Mutating a minibinder against a VapC45 PIN-like protein

The starting design is a helical minibinder of 69 residues, set against the VapC45 PIN-like domain-containing protein from Sphingobacteriales. All structures and binding effects described here come from computer modelling, not from measurement.

Starting design: MSEEVRRLKRELKEKQRELMKKLRRELGSEEKARKEYYFHGGIDFAVAMKSNNPKILRRAIRVVKSYLQ

Target: MEILFDRNHPKSLVEAIRLIQNLDLAEEHTVSFYDTSTNDSDLHNPVLLRLDRHRKGIEPATEILFESGFRVVAIKFPKQEPDFFDLSLVVMGMWPKILELLREKQTPFIYKCNGLLGRLIKVKE

Predicted starting complex, target first:
């Protein structure tokens, strides 16, 4: 299973998660960025973590990912300039709940994550 | 790749350029415009541009157009 971050996430955060993942029993997951060089047909059951600043709901463009067959978690961070530390706390703190969701649901979806102590909220399935 | 897909990708690229022009005008800075553009749909439009499915390409064009309004 490929867990892919959008490029709006700090590179250092994604690398830290990748290293922690490699130390865990969940080594069956790969963690990287989605970019223009990614061959979508080579992906096995991918999930995209998309940084989302849209205040209400989710960015309309996220529908493209769902229609393309991705499972999507929209990380809600409604700041113009996300603080690296605050964003890292949200992503890392929510990581166990995100992994649980990925174990439970294998078909395309959109969920949103509203913060460190929040819940994953279904937007579309 | 079909002719319809080529036309849709060309239209999508044109609409993305229009969106960047709008954002530059509104925000007054190339850096701010690029940042805003990538938050609106940078990865999502990259996924669409790799698609050969006209439905996905038409969806992406509609989304970019909604940001132009």
């Amino acid at each position: 299973m490929e867990i892919l971050f959008d490029r709006n996430h700090p590179k250092s955060l994604v690398e830290a998660i990748r290293l922690i993942q490699n130390l865990d029993l969940a080594e069956e997951h790969t963690v990287s960025f989605y970019d223009t060089s990614t061959n979508d047909s080579d992906l096995h059951n991918p999930v995209l973590l998309r940084l989302d600043r849209h205040r209400k709901g989710i960015e309309p463009a996220t529908e493209i990912l769902f229609e393309s067959g991705f499972r999507v978690v929209a990380i809600k961070f409604p700041k113009q300039e996300p603080d690296f530390f605050d964003l890292s706390l949200v992503v890392m703190g929510m990581w166990p709940k995100i992994l649980e969701l990925l174990r439970e649901k294998q078909t395309p979806f959109i969920y949103k994550c509203n913060g460190l102590l929040g819940r994953l909220i279904k937007v579309k399935e | 790749m079909s002719e319809e897909v080529r036309r849709l990708k060309r239209e999508l690229k044109e609409k993305q350029r229009e969106l960047m022009k709008k954002l530059r005008r509104e925000l007054g800075s190339e850096e701010k415009a690029r940042k805003e553009y990538y938050f609106h749909g940078g990865i999502d439009f990259a996924v669409a541009m790799k698609s050969n499915n006209p439905k996905i390409l038409r969806r992406a064009i509609r989304v970019v157009k909604s940001y132009l309004q």

The binder's second helix lies against target loops, forming salt bridges to the target's Arg53 and Glu81. Its third helix covers the target's Tyr34, Arg50, Leu65 and Phe70. Its fourth runs along the target helix that carries Ile64 and Glu67. Each round mutates the best design so far and is compared with it.

1. Problem: Binder Ile43, in the third helix, rests against the target's Asp6 and Tyr34. What does glutamate do in its place? Solution: It brings a predicted gain and is kept. Glu43 retains both neighbors, adds contact with target Arg7 and hydrogen-bonds to that residue's backbone. A longer side chain with a polar tip probably suits this polar patch better than a branched hydrocarbon.

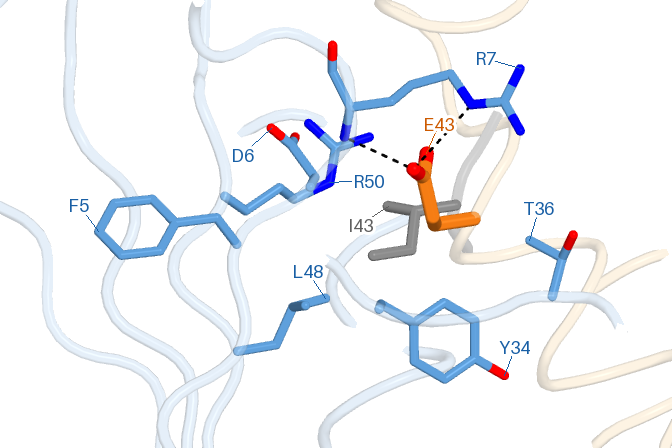
Glutamate in place of binder Ile43 near target Asp6, Arg7 and Tyr34, with the old side chain gray, the new one orange and target residues blue. Dashes in these pictures mark polar contacts in a single prediction; the text goes by what most predictions agree on, which may be fewer bonds.

2. Problem: Binder Glu43 reaches the target's Asp6, Arg7 and Tyr34, while binder Ala48 only grazes target Ile64. How do aspartate in place of Glu43 and phenylalanine in place of Ala48 fare together? Solution: The pair ranks far lower and is dropped. No reliable bound arrangement emerges. Aspartate may be too short, or the ring too bulky, but the effects cannot be separated.

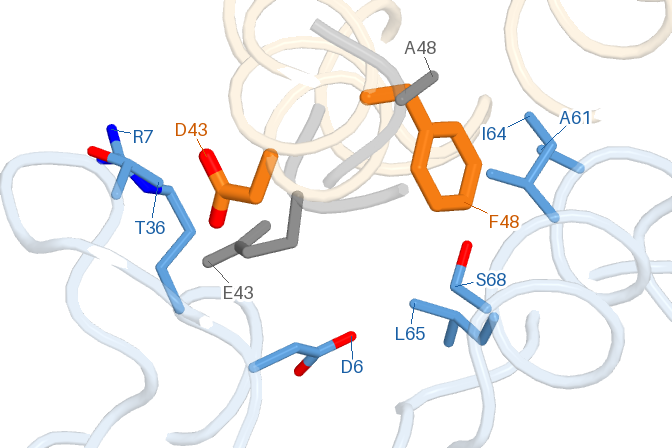
Aspartate at binder position 43 and phenylalanine at 48, overlaid on the earlier pose near target Arg7 and Ile64.

3. Problem: Binder Tyr38, in the second helix, leans on target Arg7 and hydrogen-bonds to it, with a backbone hydrogen bond to target Asn8. What follows from tryptophan in its place? Solution: The ranking hardly moves, so tyrosine stays. Trp38 gives up the hydrogen bond to Arg7, keeps the other contacts and touches target Thr36. That bond appears dispensable.

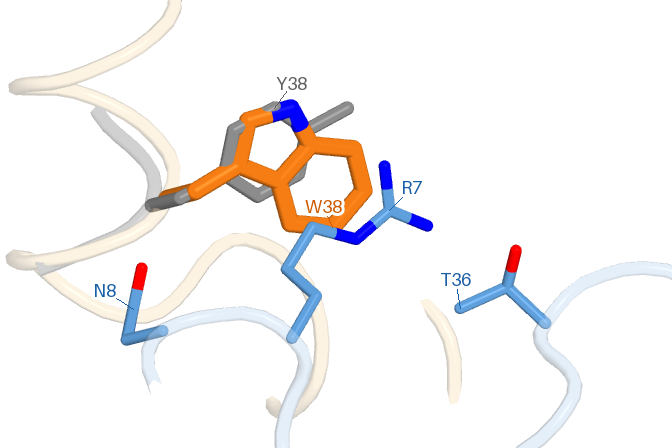
Tryptophan in place of binder Tyr38, beside target Arg7, Asn8 and Thr36.

4. Problem: Binder Gly41, in the loop between the second and third helices, brushes the target's Arg50 and Ala61. What about tyrosine in place of Gly41? Solution: The calculation strongly disfavors it, and glycine remains. The variant cannot be placed on the target with confidence. The turn may need glycine's backbone freedom, or may lack room for a ring.

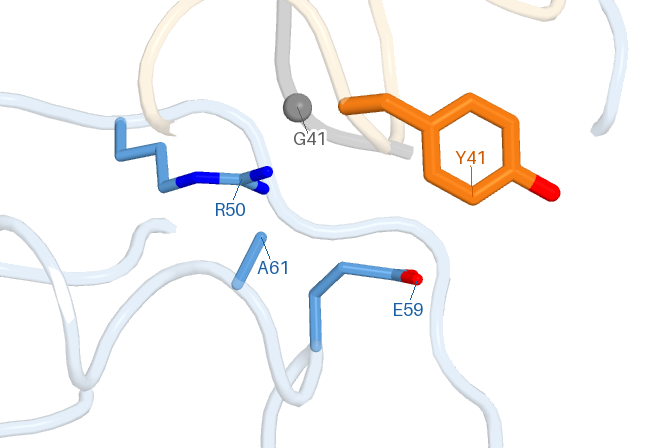
Tyrosine in place of binder Gly41, overlaid on the earlier pose near target Arg50, Glu59 and Ala61.

5. Problem: Binder Phe39 nestles against the target's Asn8, Leu51 and Arg53, with a backbone hydrogen bond to target Arg50. How does aspartate in place of Phe39 compare? Solution: It is expected to reduce affinity and is not kept. Asp39 forms a salt bridge with Arg53 but loses the other contacts, and binder Tyr38 lets go of target Arg7. A short acid probably fills this site too poorly for the charge pair to compensate.

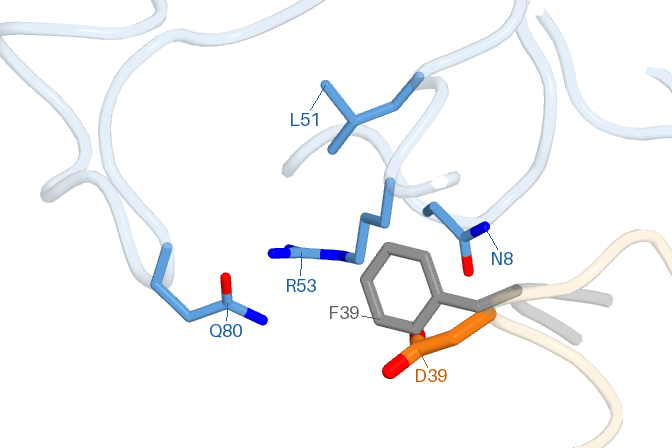
Aspartate in place of binder Phe39, among target Asn8, Leu51 and Arg53.

6. Problem: Binder Tyr38 contacts the target's Arg7 and Asn8, and binder Tyr67, in the fourth helix, hydrogen-bonds to target Glu59. What comes of asparagine in place of Tyr38 with lysine in place of Tyr67? Solution: This design ranks higher, and both mutations carry forward. Asn38 still touches Arg7 and keeps the backbone bond to Asn8. Lys67 forms a salt bridge with Glu59, while binder His40 loses its hydrogen bonds to the target. The new charge pair could explain the gain, though neither mutation is tested alone.

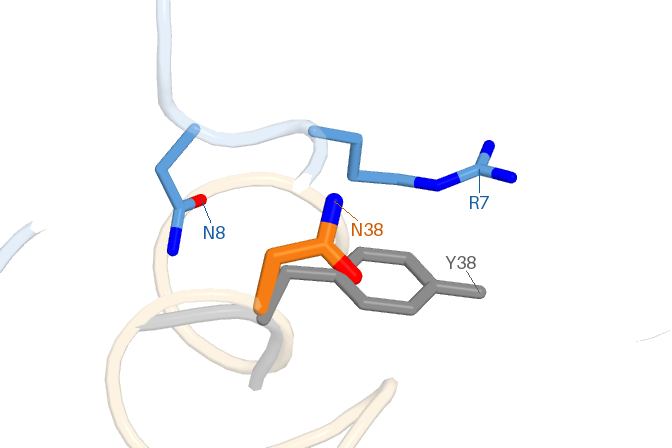
Asparagine in place of binder Tyr38, next to target Arg7 and Asn8.

7. Problem: Binder Val47, in the third helix, sits among the target's Tyr34, Leu65 and Phe70. What is the effect of glutamine in its place? Solution: The result is a large predicted loss, with no dependable model of the complex, so valine stays. These neighbors form a hydrophobic patch, where a longer, polar side chain probably fits badly and finds few hydrogen-bond partners.

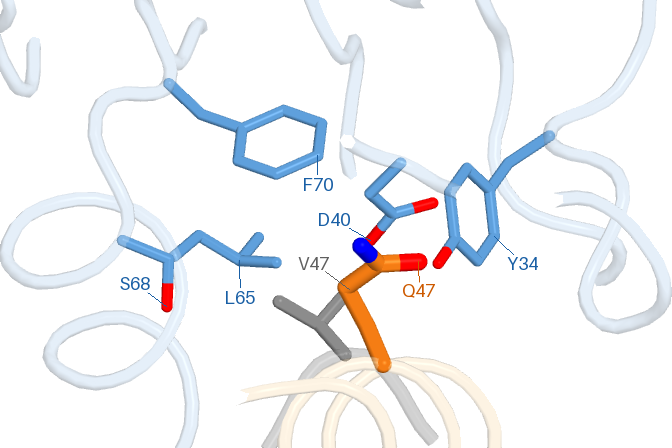
Glutamine in place of binder Val47, overlaid on the earlier pose near target Tyr34, Leu65 and Phe70.

8. Problem: Binder Glu36 forms a salt bridge with target Arg53, and binder Val47 occupies the same hydrophobic patch. How does the design respond to leucine in place of Glu36 and lysine in place of Val47? Solution: It falls far down the ranking and is discarded. Its position on the target is uncertain. Burying lysine's charge is a plausible cause, in line with round 7, but the leucine may contribute.

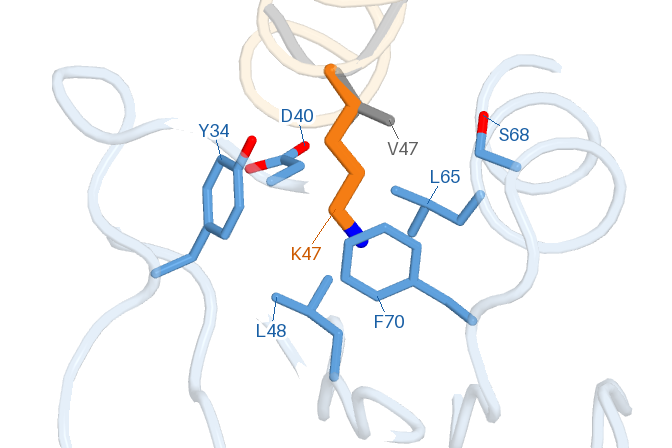
Lysine in place of binder Val47, overlaid on the earlier pose near target Tyr34, Leu65 and Phe70.

9. Problem: Binder Asp44 makes a salt bridge with target Arg50 and lies against the target's Ala61, Ile64 and Leu65. What does glutamate in place of Asp44 change? Solution: It is expected to enhance affinity and joins the best design so far. Glu44 has the same partners, and some nearby contacts lapse, including that of binder Val47 with target Leu65. The extra methylene may ease the salt bridge's geometry, but the contacts do not explain the gain.

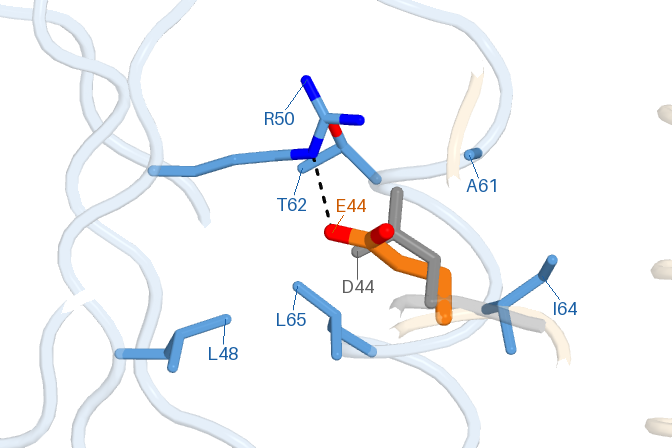
Glutamate in place of binder Asp44, with target Arg50, Ala61, Ile64 and Leu65.

10. Problem: Binder Asn38 meets the target's Arg7 and Asn8, and binder Ala60, in the fourth helix, touches target Ile64. Where do methionine in place of Asn38 and valine in place of Ala60 lead? Solution: Together they are heavily disfavored, yield no trustworthy complex and are set aside. Since position 38 has accepted very different side chains, crowding by the branched valine is a reasonable but unproven suspect.

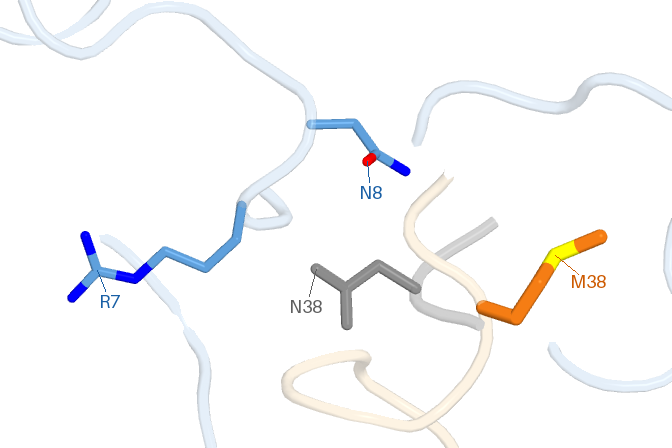
Methionine in place of binder Asn38, near target Arg7 and Asn8.

11. Problem: Binder Asn38 still adjoins the target's Arg7 and Asn8, while binder Ile56 rests on the target's Glu67 and Ser68. What happens with leucine in place of Asn38 and tyrosine in place of Ile56? Solution: The variant ranks much lower and is left behind. How it would dock is unclear. Tyrosine may crowd the target helix, yet this round and the previous one both put an aliphatic side chain at 38, which could also matter.

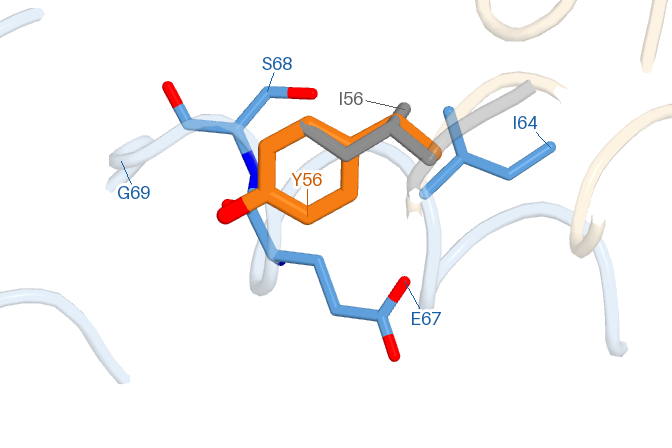
Tyrosine in place of binder Ile56, overlaid on the earlier pose near target Ile64, Glu67 and Ser68.

12. Problem: Binder Val47 touches the target's Tyr34 and Phe70. Binder Lys50 hydrogen-bonds to target Tyr34 and the backbone of target Thr36 and Thr38, and pairs with target Asp40. What if leucine takes the place of each? Solution: The predicted loss is large, no convincing bound structure appears, and neither mutation is kept. Leucine cannot supply lysine's polar bonds and may be too big for valine's site; either could be responsible.

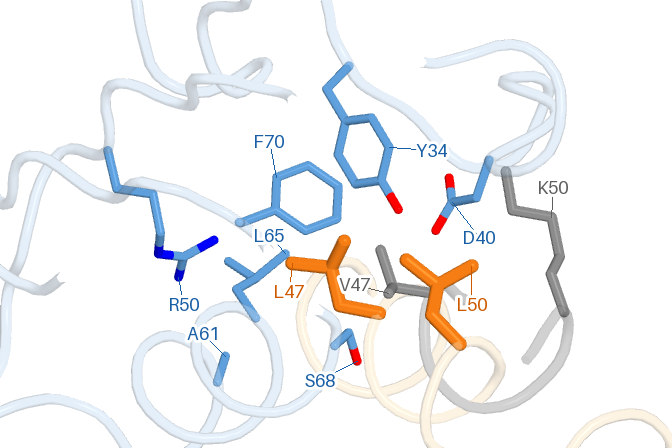
Leucines in place of binder Val47 and Lys50, near target Tyr34, Asp40 and Phe70.

13. Problem: Binder His40, ending the second helix, now only skims the target's Arg50, Glu59 and Ala61. How does aspartate in its place fare? Solution: It is expected to reduce affinity sharply, so histidine remains. The binding arrangement is unresolved. Histidine's faint contacts do not account for this, but a new negative charge might be repelled by Glu59.

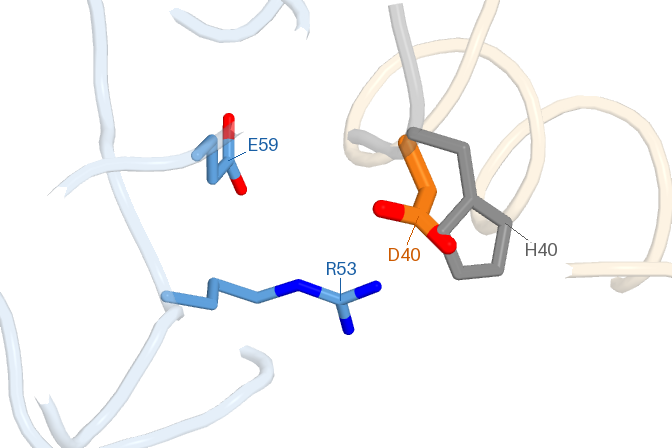
Aspartate in place of binder His40, near target Arg53 and Glu59.

14. Problem: Binder Phe39 still contacts the target's Asn8, Leu51 and Arg53 and bonds through its backbone to target Arg50. What does arginine in place of Phe39 do? Solution: The calculation finds little difference, and phenylalanine is retained. Arg39 keeps the backbone bond and lies against Arg53 despite their like charges, while binder Glu36 loses its salt bridge to Arg53. Set beside round 5, this suggests that size matters more here than charge matching.

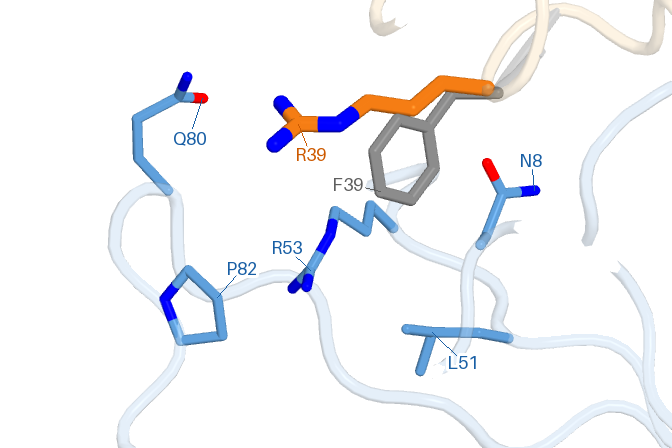
Arginine in place of binder Phe39, among target Asn8, Leu51 and Arg53.

15. Problem: Binder Glu36, in the second helix, pairs with target Arg53. What is the outcome of aspartate in its place? Solution: The design ranks far lower, and glutamate stays. Asp36 makes no lasting target contact, and binder Glu43 slips off the target's Asp6 and Tyr34. Round 14 lost the same salt bridge at little cost, so shorter reach is probably only part of the reason. Aspartate's weaker tendency to form helices may contribute.

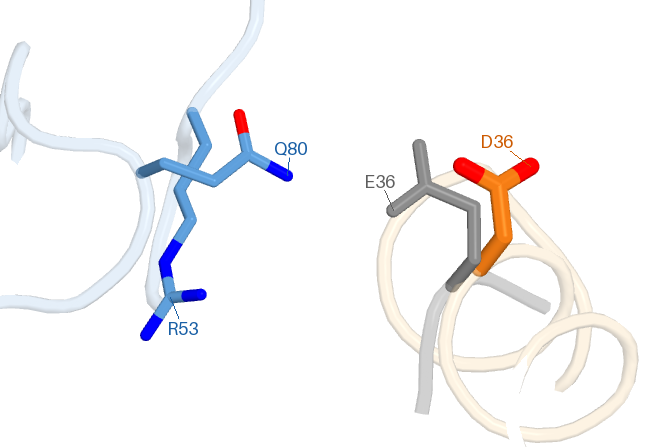
Aspartate in place of binder Glu36, near target Arg53 and Gln80.

16. Problem: Binder Glu43 now touches the target's Tyr34 and Thr36 and makes a salt bridge and a hydrogen bond with target Arg7, but sits close to the negative target Asp6. How does glutamine in its place compare? Solution: Predicted binding is essentially unchanged, and Glu43 remains. Gln43 touches only Asp6 and Tyr34. Relief from Asp6's repulsion may offset the lost bonds to Arg7.

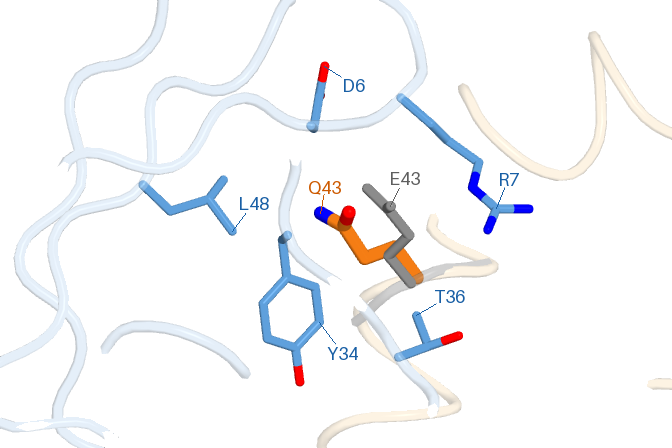
Glutamine in place of binder Glu43, beside target Asp6, Arg7 and Tyr34.

17. Problem: Binder Ala48, in the third helix, makes only glancing contact with target Ile64. What follows from glycine in place of Ala48? Solution: A large loss is predicted, without a credible docked structure, and alanine is kept. So faint a contact hardly explains this. Glycine may instead loosen the helix that presents binder Glu43, Glu44 and Val47.

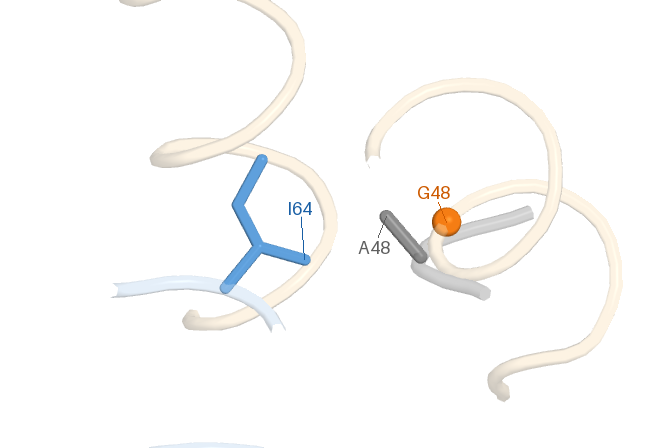
Glycine in place of binder Ala48, overlaid on the earlier pose near target Ile64.

The best design overall is the one from round 9. It carries asparagine in place of Tyr38, glutamate in place of both Ile43 and Asp44, and lysine in place of Tyr67. It ranks far higher than the start, and its interface is predicted with confidence.

Final design: MSEEVRRLKRELKEKQRELMKKLRRELGSEEKARKEYNFHGGEEFAVAMKSNNPKILRRAIRVVKSKLQ

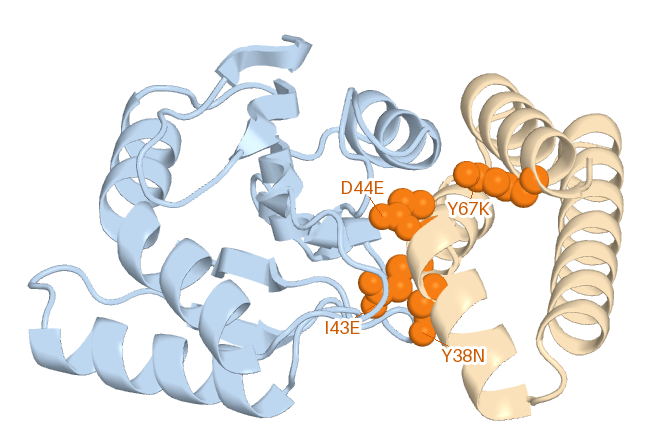
The final complex, with the target pale blue, the binder pale orange and side chains that differ from the start shown as orange spheres.

For this target, the predictions favor a compact hydrophobic contact surrounded by long polar side chains. On the binder, that means valine at 47 against the target's Tyr34 and Phe70, and glutamate at 44 against target Arg50. Binder position 43 suits glutamate or glutamine beside target Asp6. Near target Arg53, the binder does best with glutamate at 36 and a large residue, phenylalanine or arginine, at 39.

The favored design also pairs binder Lys50, Arg59 and Lys67 with the target's Asp40, Glu67 and Glu59, respectively, and has asparagine at binder position 38, though none of these is tested in isolation.

The calculations argue against aspartate at binder positions 36, 39 and 40, a long polar side chain at 47, a bulky replacement for Gly41, and glycine at 48. Larger residues at binder positions 48, 56 and 60 deserve caution, but are disfavored only in paired mutations.